# Nanobody Variants Against the RelE Toxin

The target was the Flavobacteriaceae mRNA-degrading endonuclease RelE.

Target sequence: MIVEYSKMFLKDIQKISDNTLKKQLLESINLFKNAYSLLEVPNIKKLKGHPEAYRFRLGKYRLGFYYNGKKIEMERFVKRENIYKLFP

Starting nanobody, numbered sequentially: QLQLVESGGGLVQAGGSMRLSCAASGTIWFYVTGWHRQAPGKQRELVAKILIGGTEYDDSVKGRFTISRDNTKNTVYLQMNSLKVEDTAVYYCAALFILEDRPTYWGQGTQVTVSS

Computed backbone of the complex, before any changes:
């Protein structure tokens, strides 16, 4: 799948100092890039009431993204307690 | 695969100015992009980098060099002012994704020679 990044997503991940978390997130991004559809990607939920909005779970963090059937747009990467305040 | 091509190097007198360009084959705005240099007999060293959070410079070039980026042209620039003989080196454009620790992509380099 084609993966694009928002400015806010890049600001979120720029703050990460934990090298293990960085590697895990990079591996997850590569999983999205190599997948044919979202059905191949684990730990995803569609957000109720929000068109094309999904979240991916990575430990205590959540990756908020949009998916239109072709492109993934990475929007936010934040702690789970903050995701629904900040995304969509 | 991202490809990087440097241009704009050459011979310049001390106190002069020069602008280096780095053309990328694709979208660069989500990379950390920058310039490194290697003087004869020395290790390659970071000169300047640009990322979404701002710019960073080696102390030896602060106030003299300015890095910038044109995302519509996928091009990174290094404006070099008040050049010194000590600035003589091969200058390399480099890029890495923000989650990576060291550059994954390198240009071929462009020679900058500062004469007294």
């Amino acid at each position: 799948m084609i993966v694009e990044y928002s400015k806010m997503f890049l600001k979120d991940i720029q703050k990460i100092s934990d090298n293990t978390l960085k590697k895990q997130l990079l591996e997850s991004i590569n999983l999205f890039k190599n997948a044919y559809s979202l059905l191949e990607v684990p730990n995803i939920k569609k957000l109720k009431g929000h068109p094309e909005a999904y979240r991916f779970r990575l430990g205590k963090y959540r990756l908020g993204f949009y998916y239109n059937g072709k492109k993934i747009e990475m929007e936010r990467f934040v702690k789970r307690e903050n995701i629904y305040k900040l995304f969509p | 695969q991202l490809q990087l091509v440097e241009s704009g190097g050459g011979l310049v007198q001390a106190g002069g100015s020069m602008r280096l360009s780095c053309a990328a084959s694709g979208t660069i705005w989500f990379y950390v992009t920058g310039w490194h240099r290697q003087a004869p007999g020395k290790q390659r060293e970071l000169v300047a980098k640009i990322l979404i959070g701002g710019t960073e410079y080696d102390d030896s070039v602060k106030g003299r060099f300015t890095i910038s980026r044109d995302n519509t042209k996928n091009t990174v620039y290094l404006q070099m002012n008040s050049l010194k003989v000590e600035d003589t080196a091969v200058y390399y454009c480099a890029a890495l994704f923000i989650l990576e620790d060291r550059p994954t992509y390198w240009g071929q380099g462009t020679q900058v020679t500062v004469s007294s």

Every structure and binding outcome here was computed, and none was measured.

## Round 1

The binder mutations were L to F at position 51 and E to T at position 100. L51, in CDR2, had rested against target Q14, while E100, in CDR3, had only grazed target L26. Relative to the starting baseline, the pair was predicted to strongly disfavor complex formation. No reliable pose emerged, and neither mutation could be blamed alone.

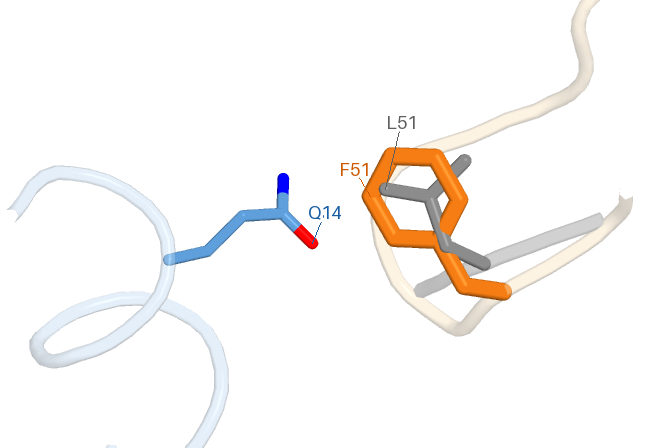
L to F at position 51 is overlaid on the baseline pose, with the old side chain gray, the new one orange and target Q14 blue. Each close-up shows one of several predicted models, with close polar atoms joined by dashes; some don't hold up in repeat predictions, and the text doesn't count them.

## Round 2

The mutation was W to D at position 29, in CDR1, where tryptophan had covered target Y5, S6, K7 and L10. Predicted binding was severely impaired. The variant could not be placed with confidence, probably because a small, charged side chain could not replace a broad ring over a partly nonpolar surface.

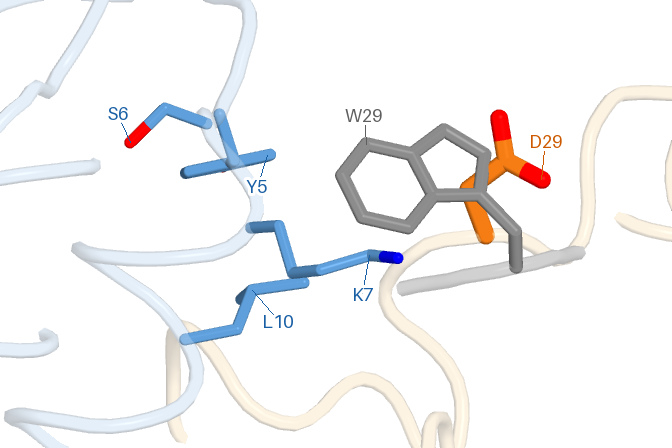
W to D at position 29 is overlaid on the baseline pose near target Y5, S6, K7 and L10.

## Round 3

L to G at position 51 accompanied I to L at position 98, in CDR3. Both original residues had touched target Q14, and I98 had also met target I13. Modelled affinity sank far below the baseline. With no dependable pose, the effects of deleting one side chain and rebranching the other remained entangled.

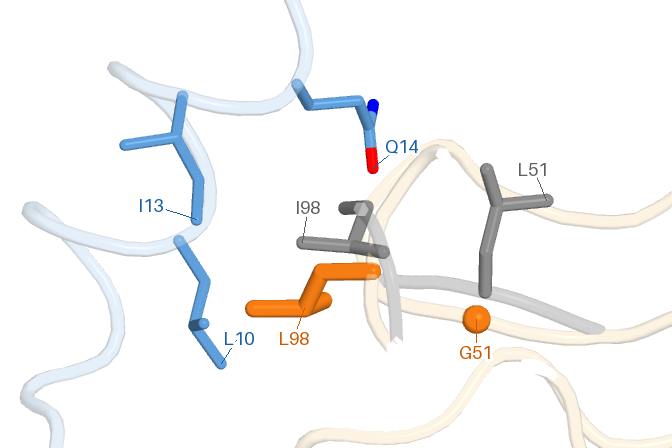
L to G at position 51 and I to L at position 98 are overlaid near target L10, I13 and Q14.

## Round 4

CDR2 received I to E at position 52 and G to Y at position 53. I52 had lain against target K7 and L10, and G53 had brushed target Q14. Computed affinity was much lower than the baseline's. No pose was trustworthy, although placing a charge beside target L10 was one plausible cost.

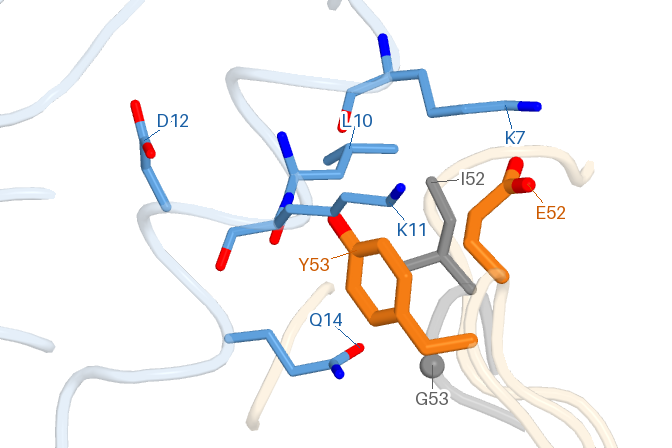
I to E at position 52 and G to Y at position 53 are overlaid near target K7, L10 and Q14.

## Round 5

W to D at position 29 was paired with I to H at position 98. W29 had spanned target Y5, S6, K7 and L10, and I98 had met target I13 and Q14. The predicted hold on the target became far looser. No convincing complex formed, and round 2 suggested that the aspartate alone could account for this.

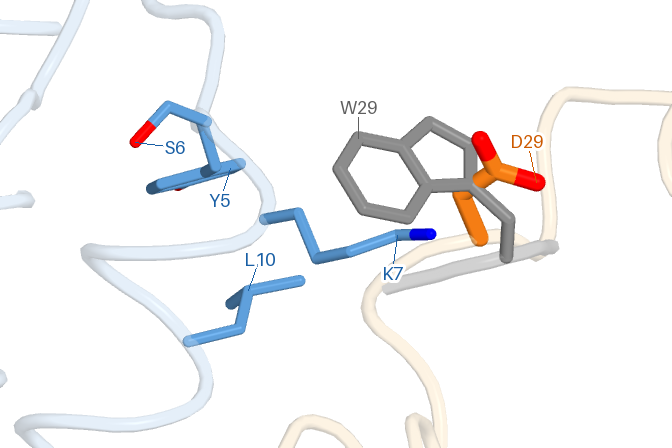
W to D at position 29 is overlaid near target Y5, S6, K7 and L10.

## Round 6

The mutations were G to E at position 53 and G to D at position 54. G53 had skimmed target Q14, and G54 had made no lasting contact. The variant was predicted to gain affinity and became the baseline.

D54 formed a hydrogen bond to target Q14, whose amide is a natural donor for a carboxylate, while E53 had no steady partner. That bond may have helped, as may negative charge near a lysine-bearing target helix, but the contributions were not separated.

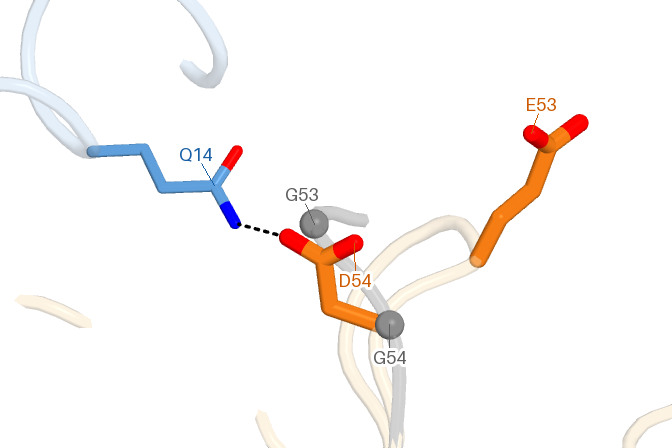
G to E at position 53 and G to D at position 54 appear near target Q14, with the old binder overlaid on the new pose.

## Round 7

The mutation was F to S at position 30, in CDR1, where the ring had touched target Y5 and L10. Relative to the baseline, serine seemed in the prediction to favor complex formation, and it was carried forward with E53 and D54.

S30 touched only target Y5. Binder I98 now reached target L10, while binder F97 lost target I29. The smaller residue may have relieved crowding and let CDR3 settle against the helix carrying L10.

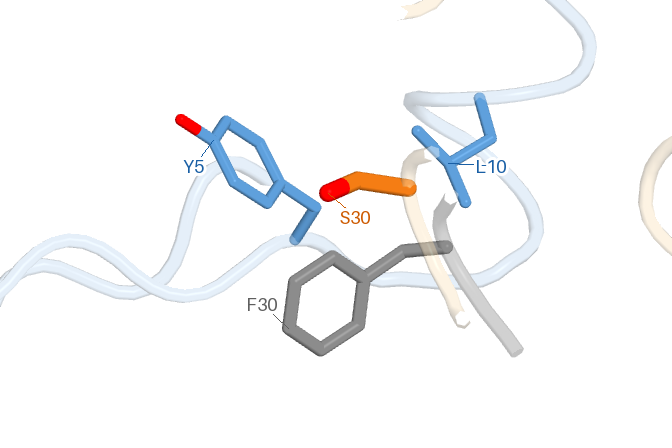
F to S at position 30 appears beside target Y5 and L10.

## Round 8

S to L at position 30 came with L to W at position 99. S30 had touched target Y5, and L99, in CDR3, had nestled among target I13, K22, L25 and L26. Modelled binding was greatly impaired. No credible pose remained, and either enlarged side chain could have overfilled its space.

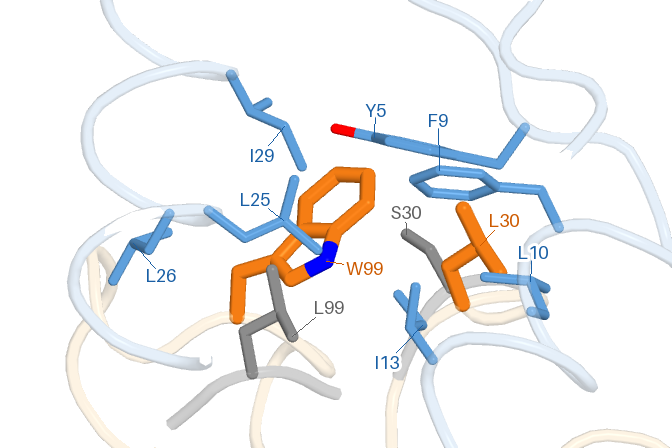
S to L at position 30 and L to W at position 99 are overlaid near target Y5, I13, L25 and L26.

## Round 9

The mutation was D to L at position 54, replacing the hydrogen-bond partner of target Q14. Expected affinity fell far below the baseline. The pose was uncertain, but leucine's side chain cannot accept a hydrogen bond, so the result suggested that aspartate's polarity or charge mattered here.

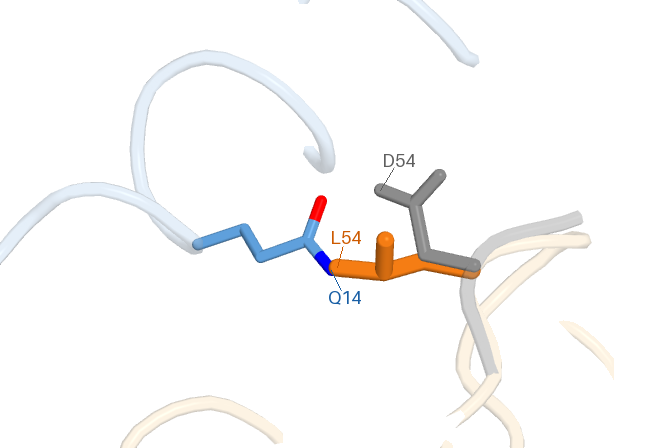
D to L at position 54 is overlaid near target Q14.

## Round 10

The mutation was L to Q at position 51, where leucine had leaned on target Q14. Predicted affinity was lower than the baseline's.

Q51 kept that contact, and binder S30, I52 and F97 gained contacts with target L10, K11 and I29, respectively. However, binder W29 lost its baseline hydrogen bond to the backbone of target Y5. The extra packing apparently did not make up for that bond or for leucine's nonpolar surface.

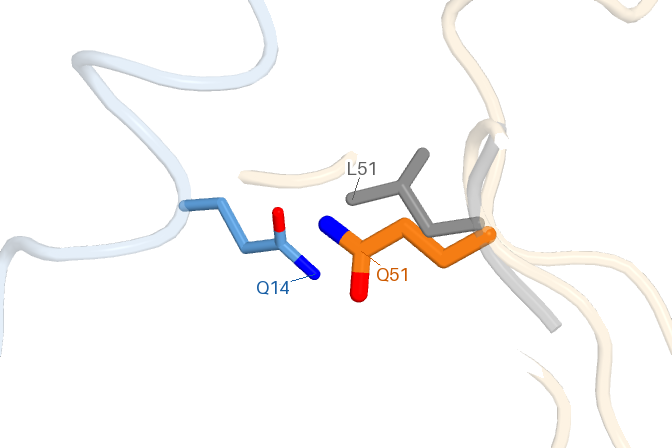
L to Q at position 51 appears beside target Q14.

## Round 11

L to D at position 51 and D to Y at position 54 replaced two partners of target Q14, one packing and one hydrogen bonding. The computed hold was much looser.

D51 scarcely reached Q14, Y54 made no steady contact, and binder I98 left target L10. New packing by binder W29, S30 and E53 apparently could not offset these losses.

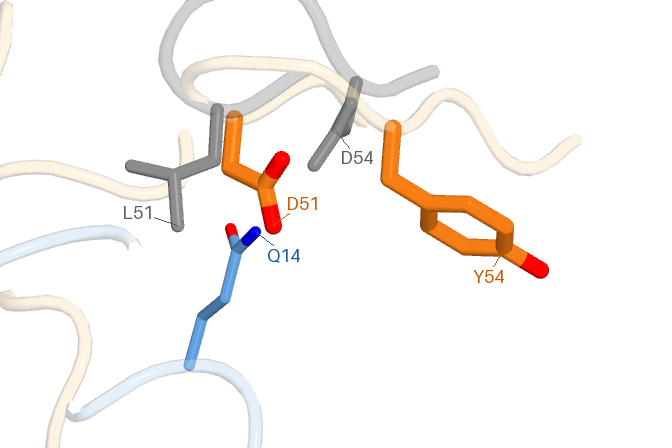
L to D at position 51 and D to Y at position 54 appear near target Q14.

## Round 12

The mutations were L to T at position 51 and E to Y at position 53. L51 had touched target Q14, and in the current baseline E53 had formed salt bridges with target K7 and K11. The variant was predicted to lose a great deal of affinity.

T51 hydrogen bonded to target Q14, and Y53 lay against target K11 and Q14. The salt bridges disappeared, as did the hydrogen bonds of binder W29 and D54, and together these losses probably outweighed the new contacts.

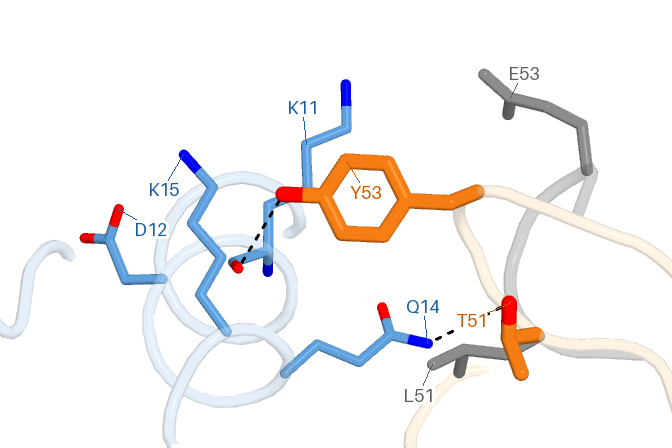
L to T at position 51 and E to Y at position 53 appear near target K11 and Q14, with the old binder overlaid.

## Round 13

The mutation was I to W at position 52, where isoleucine had fitted against target K7 and L10. Relative to the baseline, it was predicted to strongly disfavor complex formation. No reliable pose emerged, perhaps because the indole was too bulky for this spot on the helix.

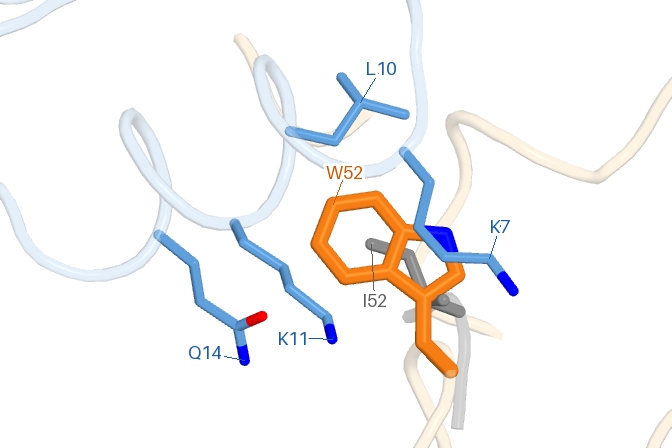
I to W at position 52 is overlaid near target K7, L10, K11 and Q14.

## Round 14

S to F at position 30 was combined with L to T at position 51. The old residues had touched target Y5 and Q14, respectively. Computed binding was severely impaired.

F30 covered target Y5 and L10 again, while T51 hardly met target Q14. Binder W29 and D54 lost their hydrogen bonds, and binder E53 lost its salt bridge to target K7. The pair may have shifted both loops enough to break these polar links.

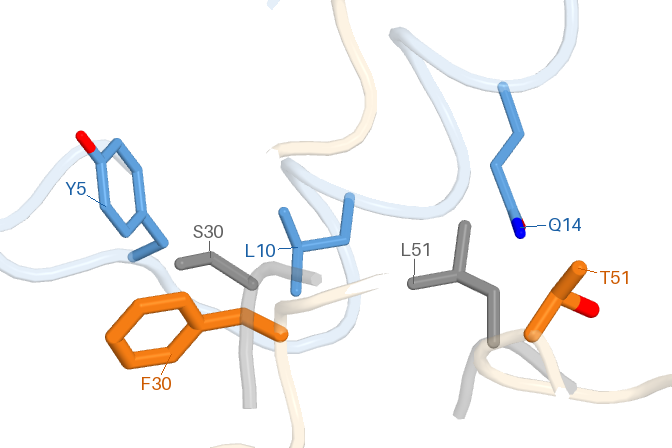
S to F at position 30 and L to T at position 51 appear near target Y5, L10 and Q14.

## Round 15

S to L at position 30 was tested alone, replacing the serine beside target Y5. Modelled affinity dropped far below the baseline. The binder adopted a different pose, with L30 against target I13. As with phenylalanine, a larger nonpolar residue seemed to fit less well than serine.

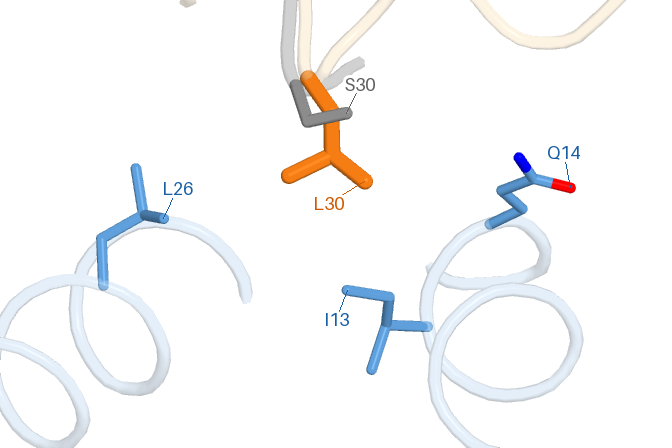
S to L at position 30 appears near target I13, Q14 and L26, with the old binder overlaid.

## Round 16

E to W at position 53 accompanied I to L at position 98. E53 had paired with target K7 and K11, and I98 had touched target L10, I13 and Q14. Predicted affinity was far lower. Lost charge pairing was a plausible cause, but no dependable pose distinguished it from altered packing.

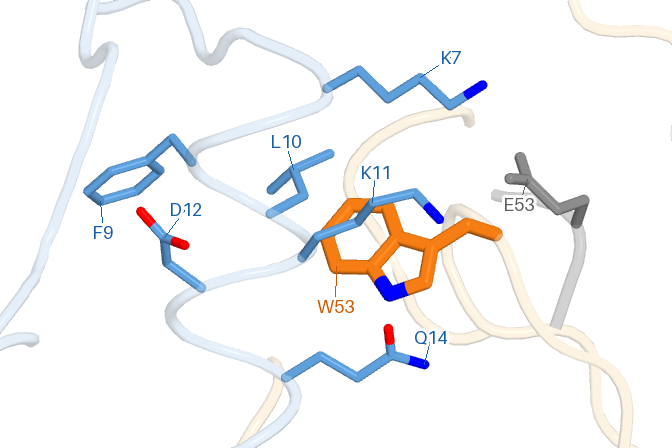
E to W at position 53 is overlaid near target K7, L10, K11 and Q14.

## Round 17

CDR3 received F to N at position 97 and I to V at position 98. F97 had rested on target Y5 and L26, and I98 on target L10, I13 and Q14. The modelled hold loosened greatly. The pose was unresolved, though both mutations removed nonpolar surface that had probably helped bury this patch.

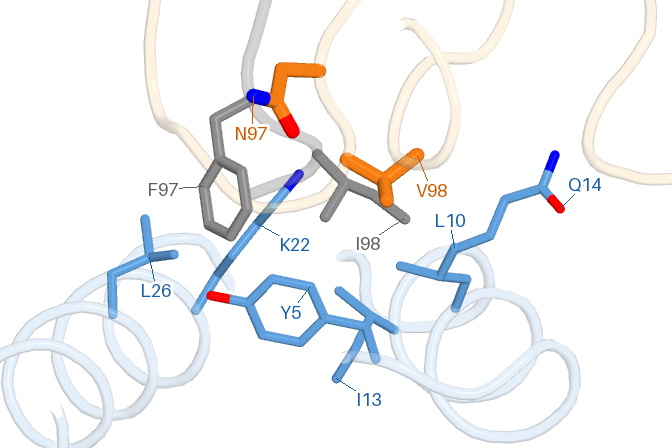
F to N at position 97 and I to V at position 98 appear near target Y5, L10, I13 and L26.

## Round 18

L to S at position 51 came with L to W at position 99. L51 had met target Q14, and L99 had sat among target I13, K22, L25 and L26. The variant was expected to lose affinity heavily. No convincing pose explained why, although tryptophan may have been too large for the space between the target's helices.

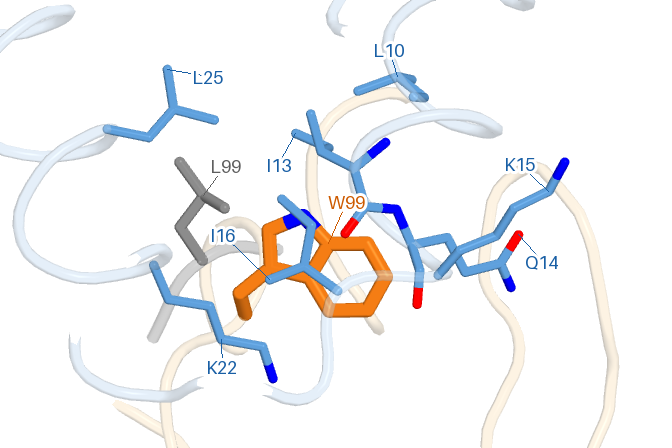
L to W at position 99 is overlaid near target I13, K22 and L25.

## Round 19

The mutations were L to G at position 96 and R to K at position 102, two CDR3 sites without steady target contact. Relative to the baseline, the pair was predicted to favor complex formation, and both were kept.

Neither new residue engaged the target, but binder F97 regained target I29. Direct contacts at the mutated sites did not explain the gain, which may have reflected a change in loop shape.

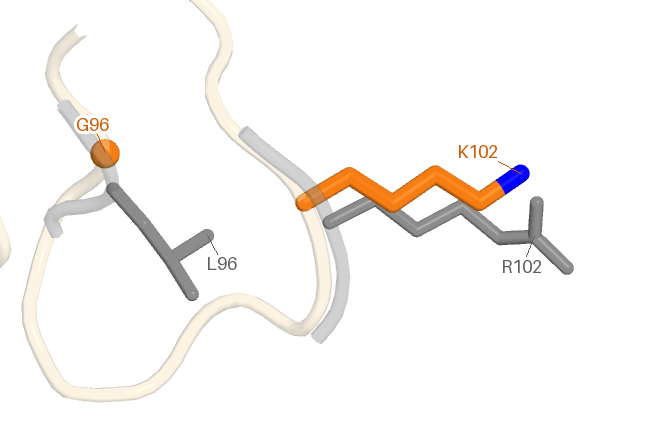
L to G at position 96 and R to K at position 102 appear with no target residue close enough to draw.

## What the predictions favored

The best design came from round 19 and was predicted to bind far better than the start. It carried S30, E53, D54, G96 and K102.

Final sequence: QLQLVESGGGLVQAGGSMRLSCAASGTIWSYVTGWHRQAPGKQRELVAKILIEDTEYDDSVKGRFTISRDNTKNTVYLQMNSLKVEDTAVYYCAAGFILEDKPTYWGQGTQVTVSS

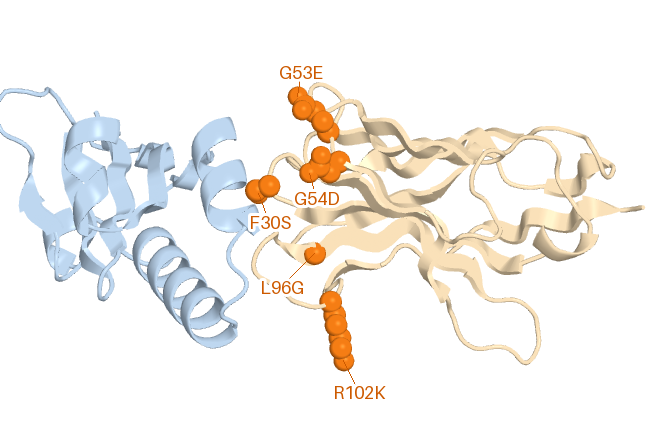
The final complex shows the target in pale blue and the binder in pale orange, with side chains that differ from the start as orange spheres.

The predictions favored a closely fitted nonpolar core. Binder W29 laid a broad ring over target Y5, K7 and L10 and hydrogen bonded to the Y5 backbone, with a small serine preferred at neighboring position 30. Medium aliphatic residues suited binder position 51, against target Q14, and position 52, against target K7, L10 and K11. In CDR3, aromatic F97 and aliphatic I98 and L99 covered the patch around target I13, L25, L26 and I29, although these three were only ever mutated alongside other positions.

Beside that core, the predictions favored acidic residues, with binder E53 pairing with target K7 and binder D54 hydrogen bonding to target Q14. G96 and K102 were favored as a pair, presumably indirectly.

Single mutations argued against aspartate at binder position 29, leucine or phenylalanine at 30, glutamine at 51, tryptophan at 52 and leucine at 54. Paired mutations argued less directly against aromatics at 53, tryptophan at 99 and the substitutions tried at 97 and 98. Added packing was no guarantee of better predicted binding when it came at the expense of the polar contacts.